# Antibody contacts on a helical surface of a DUF1330 protein

The surface covered by the binder is a largely helical patch of a DUF1330 domain-containing protein from Betaproteobacteria, where nonpolar side chains lie among charged and polar ones. The binder is an antibody Fv with a heavy chain (HC) and a light chain (LC).

Target sequence: MAAYLVVDTLLDNPERYEQYKLRAKPLVEQYGGEYLARGGNMTLKETDLWTPSRLVLIRFPDAETANRFYDSAEYQEVLQISKKSARRTMIVLEGL

Starting design: VH: QVQLQQSGPRLVRPSQTLSLTCAISGDSVSSSAYEWSWIRQSPSRGLEWLGRTFIHIGVYNDYAVSVKSRITVNPDTSRNQFTLQLNSVTPEDTALYYCARQNLLIAGSIFDYWGQGTLVTVSS VL: QSALTQPASVSGSPGQSITISCTGTSSFNIGDNPVTWYQQHPDKAPKVLLYYYDKRPSGVSSRFSGSKSGNTASLTISGLQAEDQADYHCSSLDQSDDVVFGGGTKLTVL

Co-folded model of the target and the binder:
């Protein structure tokens, strides 16, 4: 059962966040994650619940693997860069 | 003082493998602050990024779509160097080849140190 | 074909200001992706002039400045000098962090 890491990011410091982006991608891929969208253009249709800023969609083989990636010591270190440079909503969403 | 020193043959025949080496002094190929790239330059295509290698929890590589079926970039921690192998070359692979350090500590991930360049000609 | 478009050549006289553009193509939007400018003299490797649109490394003259507006980044060289005659390249990262370069601009100082 594939699982999806869905991230919406409001950039407070884009220059600092670039360091997060560059370090995070190798870790995602080493855990078997595949970027399906990474800050692509959005055509907004309805925004009554919220207005997304920068969306990332990553497919993992399963939710257990997505959680292992998130909880890994290596990712948690990189995650501190994002916490100092952005505000984010980040979820693991199980697929069909 | 960081220095990148290139070596390798300047003439390669079509269908053979182009092999180049980039020796690093003043820095480590295994540093987590840097990625190590090969870039080539030709009059018809300008600067063209070919690929990079990085050591973090093992070796990983990213290769440009245009060459990914033919390219290998390997780090060698024991010799503090990294290599380029480009298989099945054609005359269109004739270019000036550079190795370069990609600095991840600076926003924008810049190439701050470059090798001296190696002009590789692919001809019969 | 490049993901970034630069003019093939520009020229100016000593003391003038010139601007070189770097525009994303229809298939590549610069967006929040960084833009780096390199200067390359004949027979030399490229050298960083500006990073992340407008930031200047230590040792680069304040005559070099940059900006970004929409899908276009710009390099401005003020007080043009003979040694500014060189090739100028812009680069960015695509959404996969692959490095993309513009086609390059040859600056001639008349």
């Amino acid at each position: 059962m594939a699982a999806y890491l869905v991230v919406d990011t409001l950039l407070d410091n884009p220059e600092r966040y670039e360091q997060y982006k560059l370090r995070a991608k190798p870790l995602v891929e080493q855990y078997g994650g595949e970027y399906l969208a990474r800050g692509g253009n959005m055509t907004l249709k309805e925004t009554d619940l919220w207005t997304p800023s920068r969306l990332v969609l990553i497919r993992f083989p399963d939710a257990e693997t997505a959680n292992r990636f998130y909880d890994s010591a290596e990712y948690q270190e990189v995650l501190q860069i994002s916490k100092k440079s952005a505000r984010r909503t980040m979820i693991v969403l199980e697929g069909l | 003082q960081v220095q990148l020193q290139q070596s390798g043959p300047r003439l390669v025949r079509p269908s053979q493998t182009l092999s180049l080496t980039c020796a690093i002094s003043g820095d480590s190929v295994s540093s987590s602050a840097y990625e190590w790239s090969w870039i080539r330059q030709s009059p018809s295509r300008g600067l063209e990024w070919l690929g990079r290698t990085f050591i973090h929890i093992g070796v990983y590589n990213d290769y440009a779509v245009s060459v990914k079926s033919r390219i290998t970039v390997n780090p060698d921690t024991s010799r503090n160097q990294f290599t380029l192998q480009l298989n099945s070359v054609t005359p269109e692979d004739t270019a000036l080849y550079y190795c370069a350090r990609q600095n991840l500590l600076i926003a924008g991930s810049i190439f701050d140190y470059w090798g001296q360049g190696t002009l590789v000609t692919v001809s019969s | 074909q490049s993901a970034l478009t630069q003019p093939a050549s520009v020229s100016g006289s000593p003391g003038q200001s010139i601007t070189i553009s770097c525009t994303g193509t229809s298939s590549f939007n610069i967006g929040d992706n960084p833009v780096t400018w390199y200067q390359q003299h004949p027979d030399k490797a490229p050298k960083v002039l500006l990073y992340y649109y407008d930031k200047r490394p230590s040792g680069v003259s304040s005559r070099f400045s940059g900006s970004k507006s929409g899908n276009t980044a710009s390099l401005t060289i003020s007080g043009l000098q003979a040694e500014d005659q060189a090739d100028y390249h812009c680069s960015s990262l695509d959404q996969s962090d692959d490095v993309v370069f513009g086609g390059g601009t040859k600056l001639t100082v008349l």

Every structure and outcome here reflects a computed picture of the interface, not an experiment. Numbering runs sequentially along each chain rather than by an antibody scheme. Each candidate is built from and compared with the best design so far, called the reference.

## 1. HC 60 and LC 97

The first candidate combines Y to R at HC position 60 (CDR-H2) with D to Y at LC position 97 (CDR-L3), and is predicted to be harmful. Neither it nor the start is placed reliably on the target, so contacts offer no explanation, and the two edits cannot be separated.

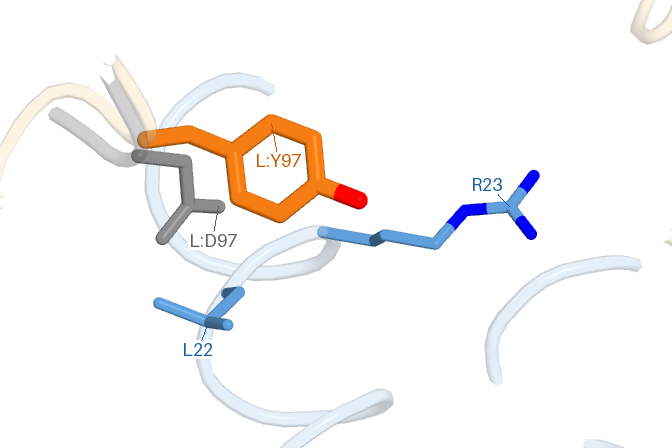
D to Y at LC 97 near target L22 and R23, with the old binder laid onto the new pose, the old side chain gray, the new orange and target residues blue. In every panel, a dashed line is a polar contact in that particular model; the text counts only contacts that most of the models share.

## 2. LC 97

On its own, D to G at LC position 97 is predicted to diminish binding. Glycine removes a negative charge and loosens the backbone, but the placement is too uncertain to show which matters.

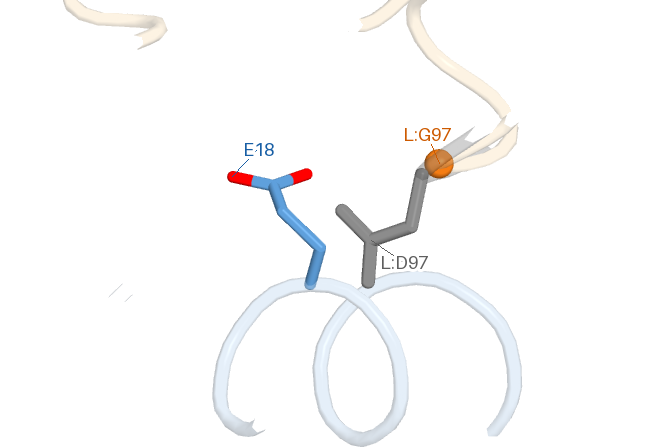
D to G at LC 97 near target E18, with the old binder overlaid on the new pose.

## 3. HC 107

For A to L at HC position 107, in CDR-H3, the predicted effect is negative. Leucine may be too bulky here, though no dependable contacts support that inference. The start remains the reference.

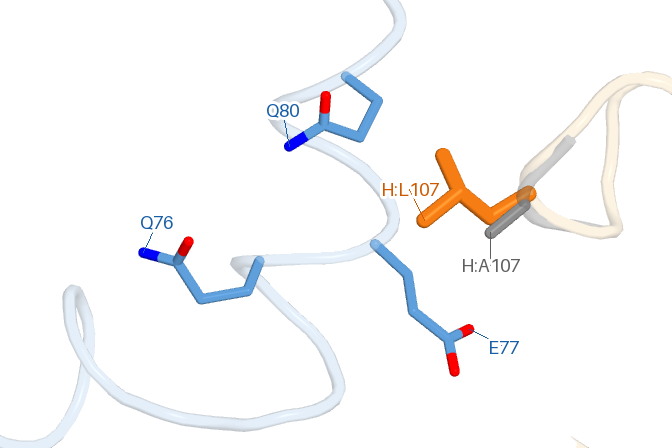
A to L at HC 107 near target Q76, E77 and Q80, with the old binder superposed on the new pose.

## 4. HC 56

H to Q at HC position 56, in CDR-H2, is predicted to boost binding and is carried forward. The antibody now takes up a defined position, with HC Q56 against target L27. A flexible glutamine may fit beside this leucine more easily than a rigid ring, although the histidine's contacts are unknown.

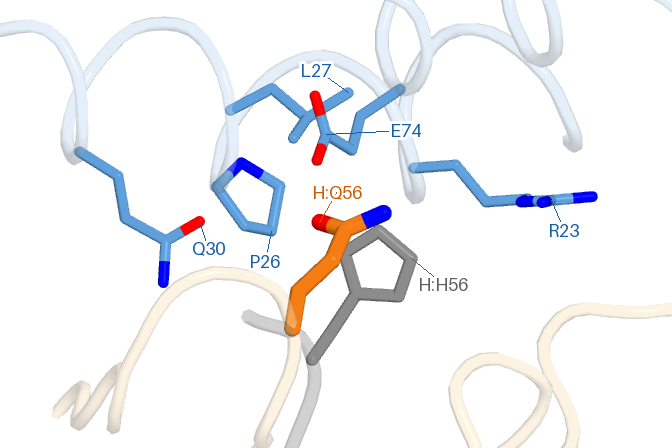
H to Q at HC 56, with target P26, L27 and Q30.

## 5. HC 54

F to L at HC position 54, also in CDR-H2, is predicted to be helpful and joins the reference. Both residues rest on target P26, so the gain may lie in how the smaller aliphatic side chain fits the proline ring.

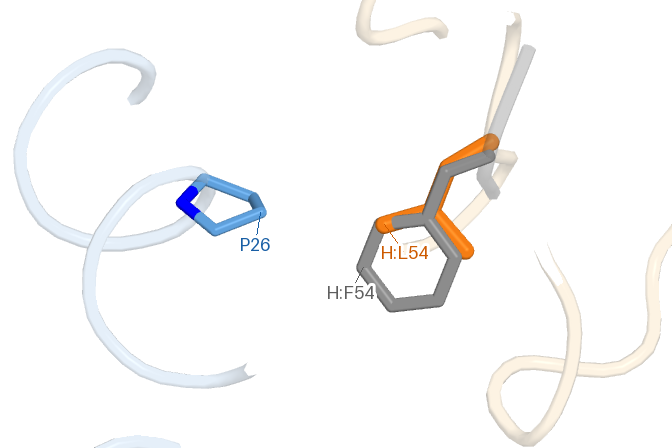
F to L at HC 54 beside target P26.

## 6. HC 56

Q to V at HC position 56 is predicted to be harmless, with no clear gain. Valine meets target L27 as glutamine does, suggesting that the amide is dispensable. The reference keeps glutamine.

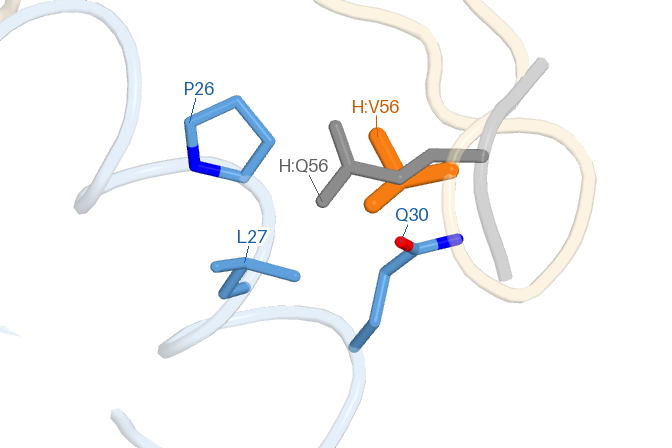
Q to V at HC 56, with target P26, L27 and Q30.

## 7. LC 95

Q to D at LC position 95, in CDR-L3, is predicted to be tolerated, leaving the reference unchanged. The hydrogen bond to target R38 comes from the binder's backbone and persists, which probably explains the indifference.

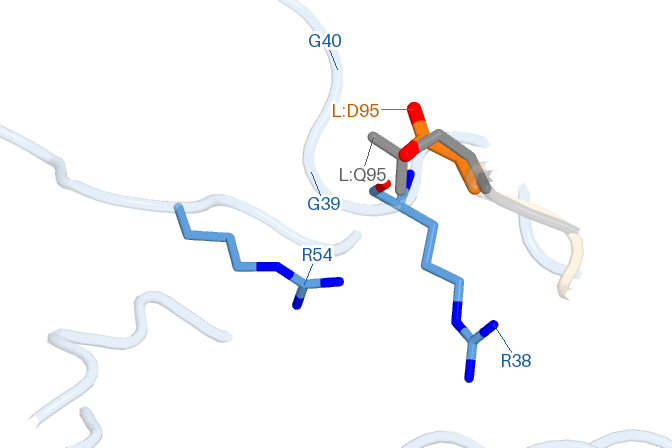
Q to D at LC 95 near target R38, G39, G40 and R54.

## 8. LC 52

With Y to L at LC position 52, in CDR-L2, the candidate is expected to be a weaker binder. Both side chains lie against target E15, so the contacts do not explain the decline. Tyrosine's flat ring or hydroxyl may suit this polar spot better.

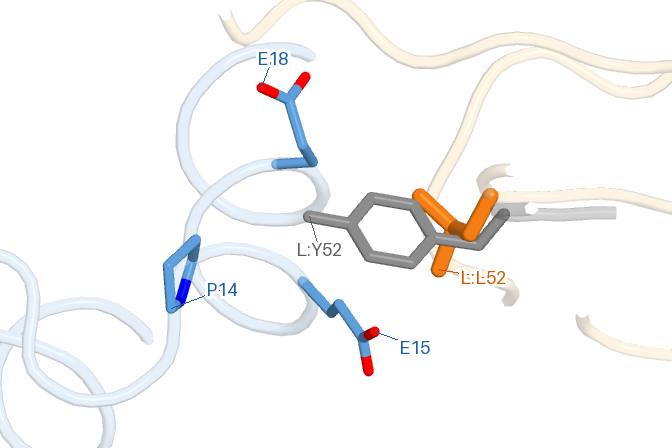
Y to L at LC 52, with target P14, E15 and E18.

## 9. HC 54 and LC 95

Pairing L to I at HC position 54 with Q to G at LC position 95 is predicted to be damaging. Isoleucine, which branches nearer the backbone, only grazes target P26, where leucine sits snugly. LC G95 keeps the backbone hydrogen bond to target R38 but may make its loop more mobile. Either edit could be responsible, and neither is kept.

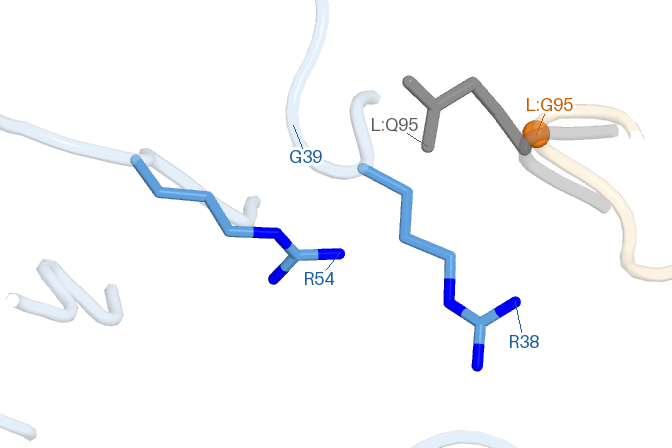
Q to G at LC 95 near target R38, G39 and R54.

## 10. LC 96

For S to H at LC position 96, in CDR-L3, the predicted effect is neutral. Serine's faint contact with target K25 and R38 gives way to a hydrogen bond from the binder's backbone to K25. The added bond brings no evident benefit, and serine stays.

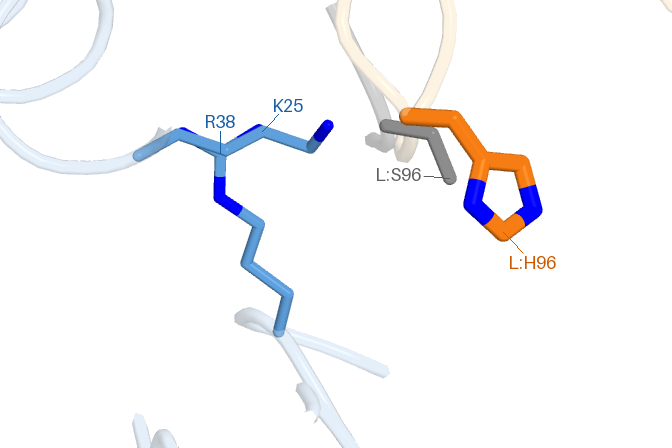
S to H at LC 96 beside target K25 and R38.

## 11. HC 109

S to G at HC position 109, in CDR-H3, is predicted to be advantageous and is adopted. Serine presses against target L22 whereas glycine hardly reaches it, so added contact at this position is not the cause. Glycine may relieve crowding or permit a more favorable loop shape.

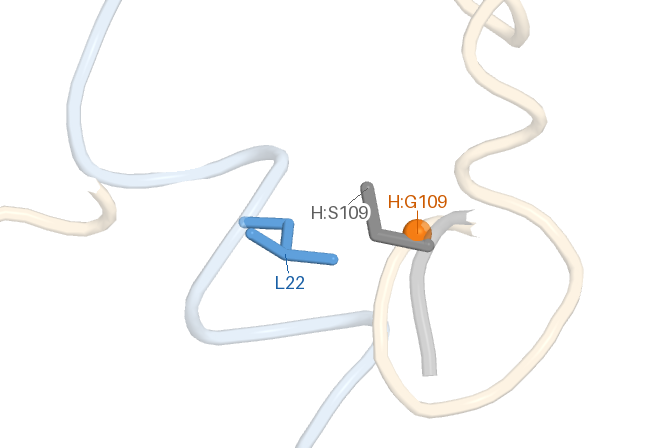
S to G at HC 109 beside target L22.

## 12. HC 33 and HC 35

In CDR-H1, A to S at HC position 33 and E to Y at HC position 35 are together predicted to boost binding, and both enter the reference. The contacts do not show why: before and after, HC 33 has no lasting target partner and HC 35 only brushes target L22 and P26. Removing a charge beside these nonpolar residues could help, but neither edit is tested alone.

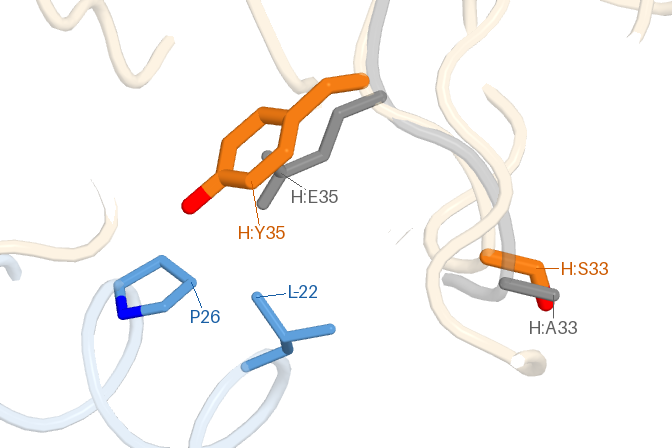
E to Y at HC 35 and A to S at HC 33, with target L22 and P26.

## 13. HC 104

L to K at HC position 104, in CDR-H3, is predicted to be harmful. Leucine skims target Q19, L22 and R23, while lysine leans on L22 and brings its positive charge near R23, making repulsion a plausible cause. HC Y35 also gains packing against target L22, but LC L93 loses it, and HC A107 loses its packing against target E18.

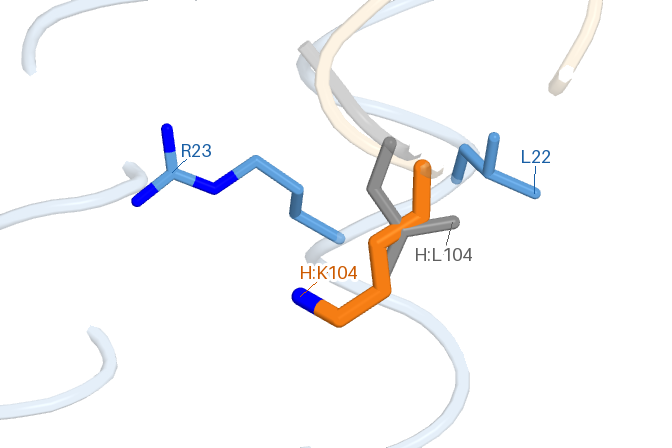
L to K at HC 104 beside target L22 and R23.

## 14. LC 96

S to K at LC position 96 is predicted to be harmless, and is not retained. Like serine, lysine has only marginal contact with target K25 and R38, so its charge can presumably stay clear of theirs.

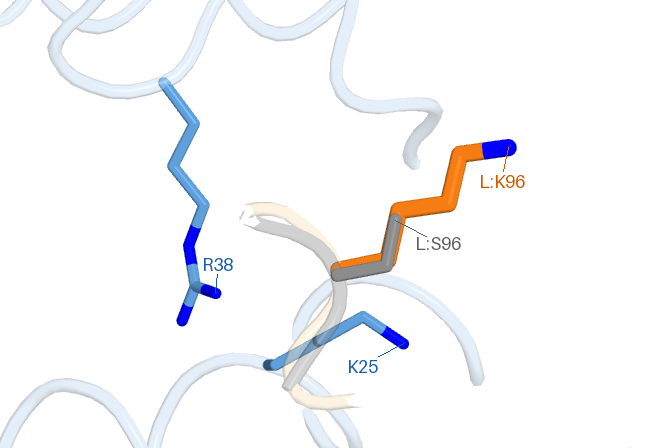
S to K at LC 96, with target K25 and R38.

## 15. HC 109

G to T at HC position 109 is predicted to diminish binding. The light contact with target L22 disappears, and LC D97 comes near the similarly negative target E18. Since glycine outperforms both serine and threonine, a side chain here may disturb how the loops sit.

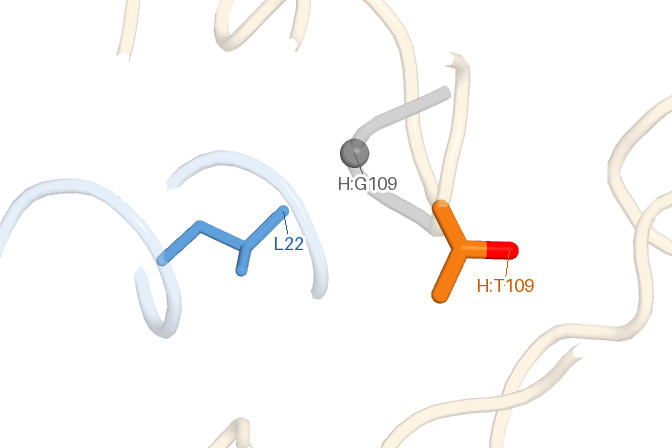
G to T at HC 109, with target L22.

## 16. LC 52

Y to R at LC position 52 is expected to give a weaker binder. In this reference, tyrosine lies against target E15 and hydrogen bonds to its backbone. Arginine loses that bond, though it packs along target E15 and E18 and forms a salt bridge with E18. The HC G108 backbone also gains a hydrogen bond to target E18, while HC A107 stops packing there. The new polar contacts apparently fail to replace what tyrosine provides, perhaps because charged groups must shed water to pair.

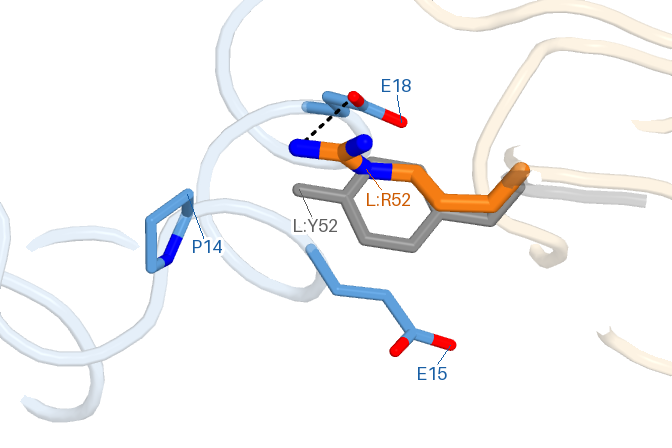
Y to R at LC 52, with target P14, E15 and E18.

## 17. HC 56 and HC 58

Q to T at HC position 56 with G to S at HC position 58, both in CDR-H2, is predicted to be tolerated. Threonine still hydrogen bonds to target Q30 but loses glutamine's packing against L27 and Q30, and HC I57 also loses its packing against target L27. Serine keeps the backbone bond to target Q30 and adds a side-chain bond. Gains and losses may cancel, and the reference stands.

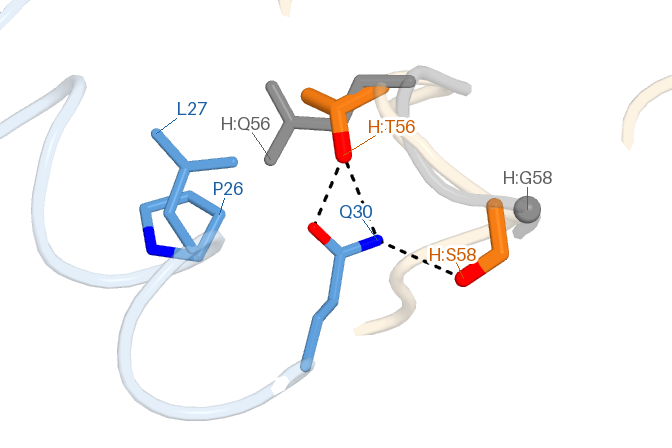
Q to T at HC 56 and G to S at HC 58, with target P26, L27 and Q30.

## 18. LC 34

P to I at LC position 34, in CDR-L1, leaves predicted binding about the same, so proline stays. Both residues rest against target E18. LC D32 gains a salt bridge with target K21 but approaches the negative E18, against which HC A107 no longer packs. These shifts may offset one another.

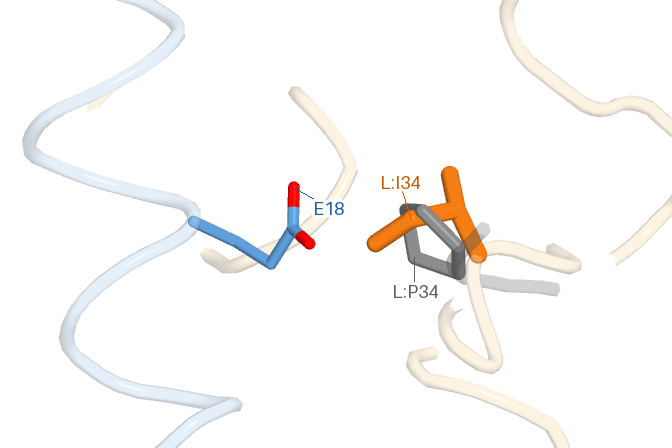
P to I at LC 34 beside target E18.

## The best design and what the predictions favor

Candidate 12 is the best overall and is predicted to be a far better binder than the start. Its edits all lie in the HC: A to S at position 33, E to Y at 35, F to L at 54, H to Q at 56 and S to G at 109.

Final design: VH: QVQLQQSGPRLVRPSQTLSLTCAISGDSVSSSSYYWSWIRQSPSRGLEWLGRTLIQIGVYNDYAVSVKSRITVNPDTSRNQFTLQLNSVTPEDTALYYCARQNLLIAGGIFDYWGQGTLVTVSS VL: QSALTQPASVSGSPGQSITISCTGTSSFNIGDNPVTWYQQHPDKAPKVLLYYYDKRPSGVSSRFSGSKSGNTASLTISGLQAEDQADYHCSSLDQSDDVVFGGGTKLTVL

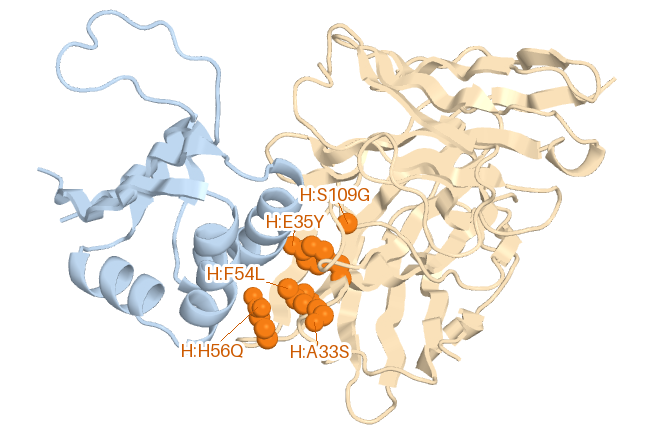
The whole final complex, with the target pale blue, the binder pale orange and side chains that differ from the start as orange spheres.

In CDR-H2, the predictions favor leucine at HC 54 against target P26, and glutamine or valine at HC 56 against target L27. HC I57 extends this packing over target L27, Y31 and E74, while HC Q56 and the HC G58 backbone hydrogen bond to target Q30. HC Y60 covers target P26, E29 and Q30 and hydrogen bonds to K25 and E29.

Acidic side chains meet the target's positive charges in the modelled complex: framework HC D62 pairs with target K25, and LC D97 with target R38, which also bonds to the LC Q95 backbone. LC L93 and LC D97 lie against target L22, and HC L105 engages target Q19 and R23. Around target E15 and E18, the predictions favor tyrosine at LC 52 and, less certainly, alanine at HC 107, with proline or isoleucine at LC 34. Glycine is preferred at HC 109, and HC S33 and Y35 are supported as a pair. LC 96 accepts serine, histidine or lysine.

The predictions argue against phenylalanine at HC 54, histidine at HC 56, lysine at HC 104 beside target R23, added bulk at HC 107 or HC 109, and giving up LC Y52 or LC D97.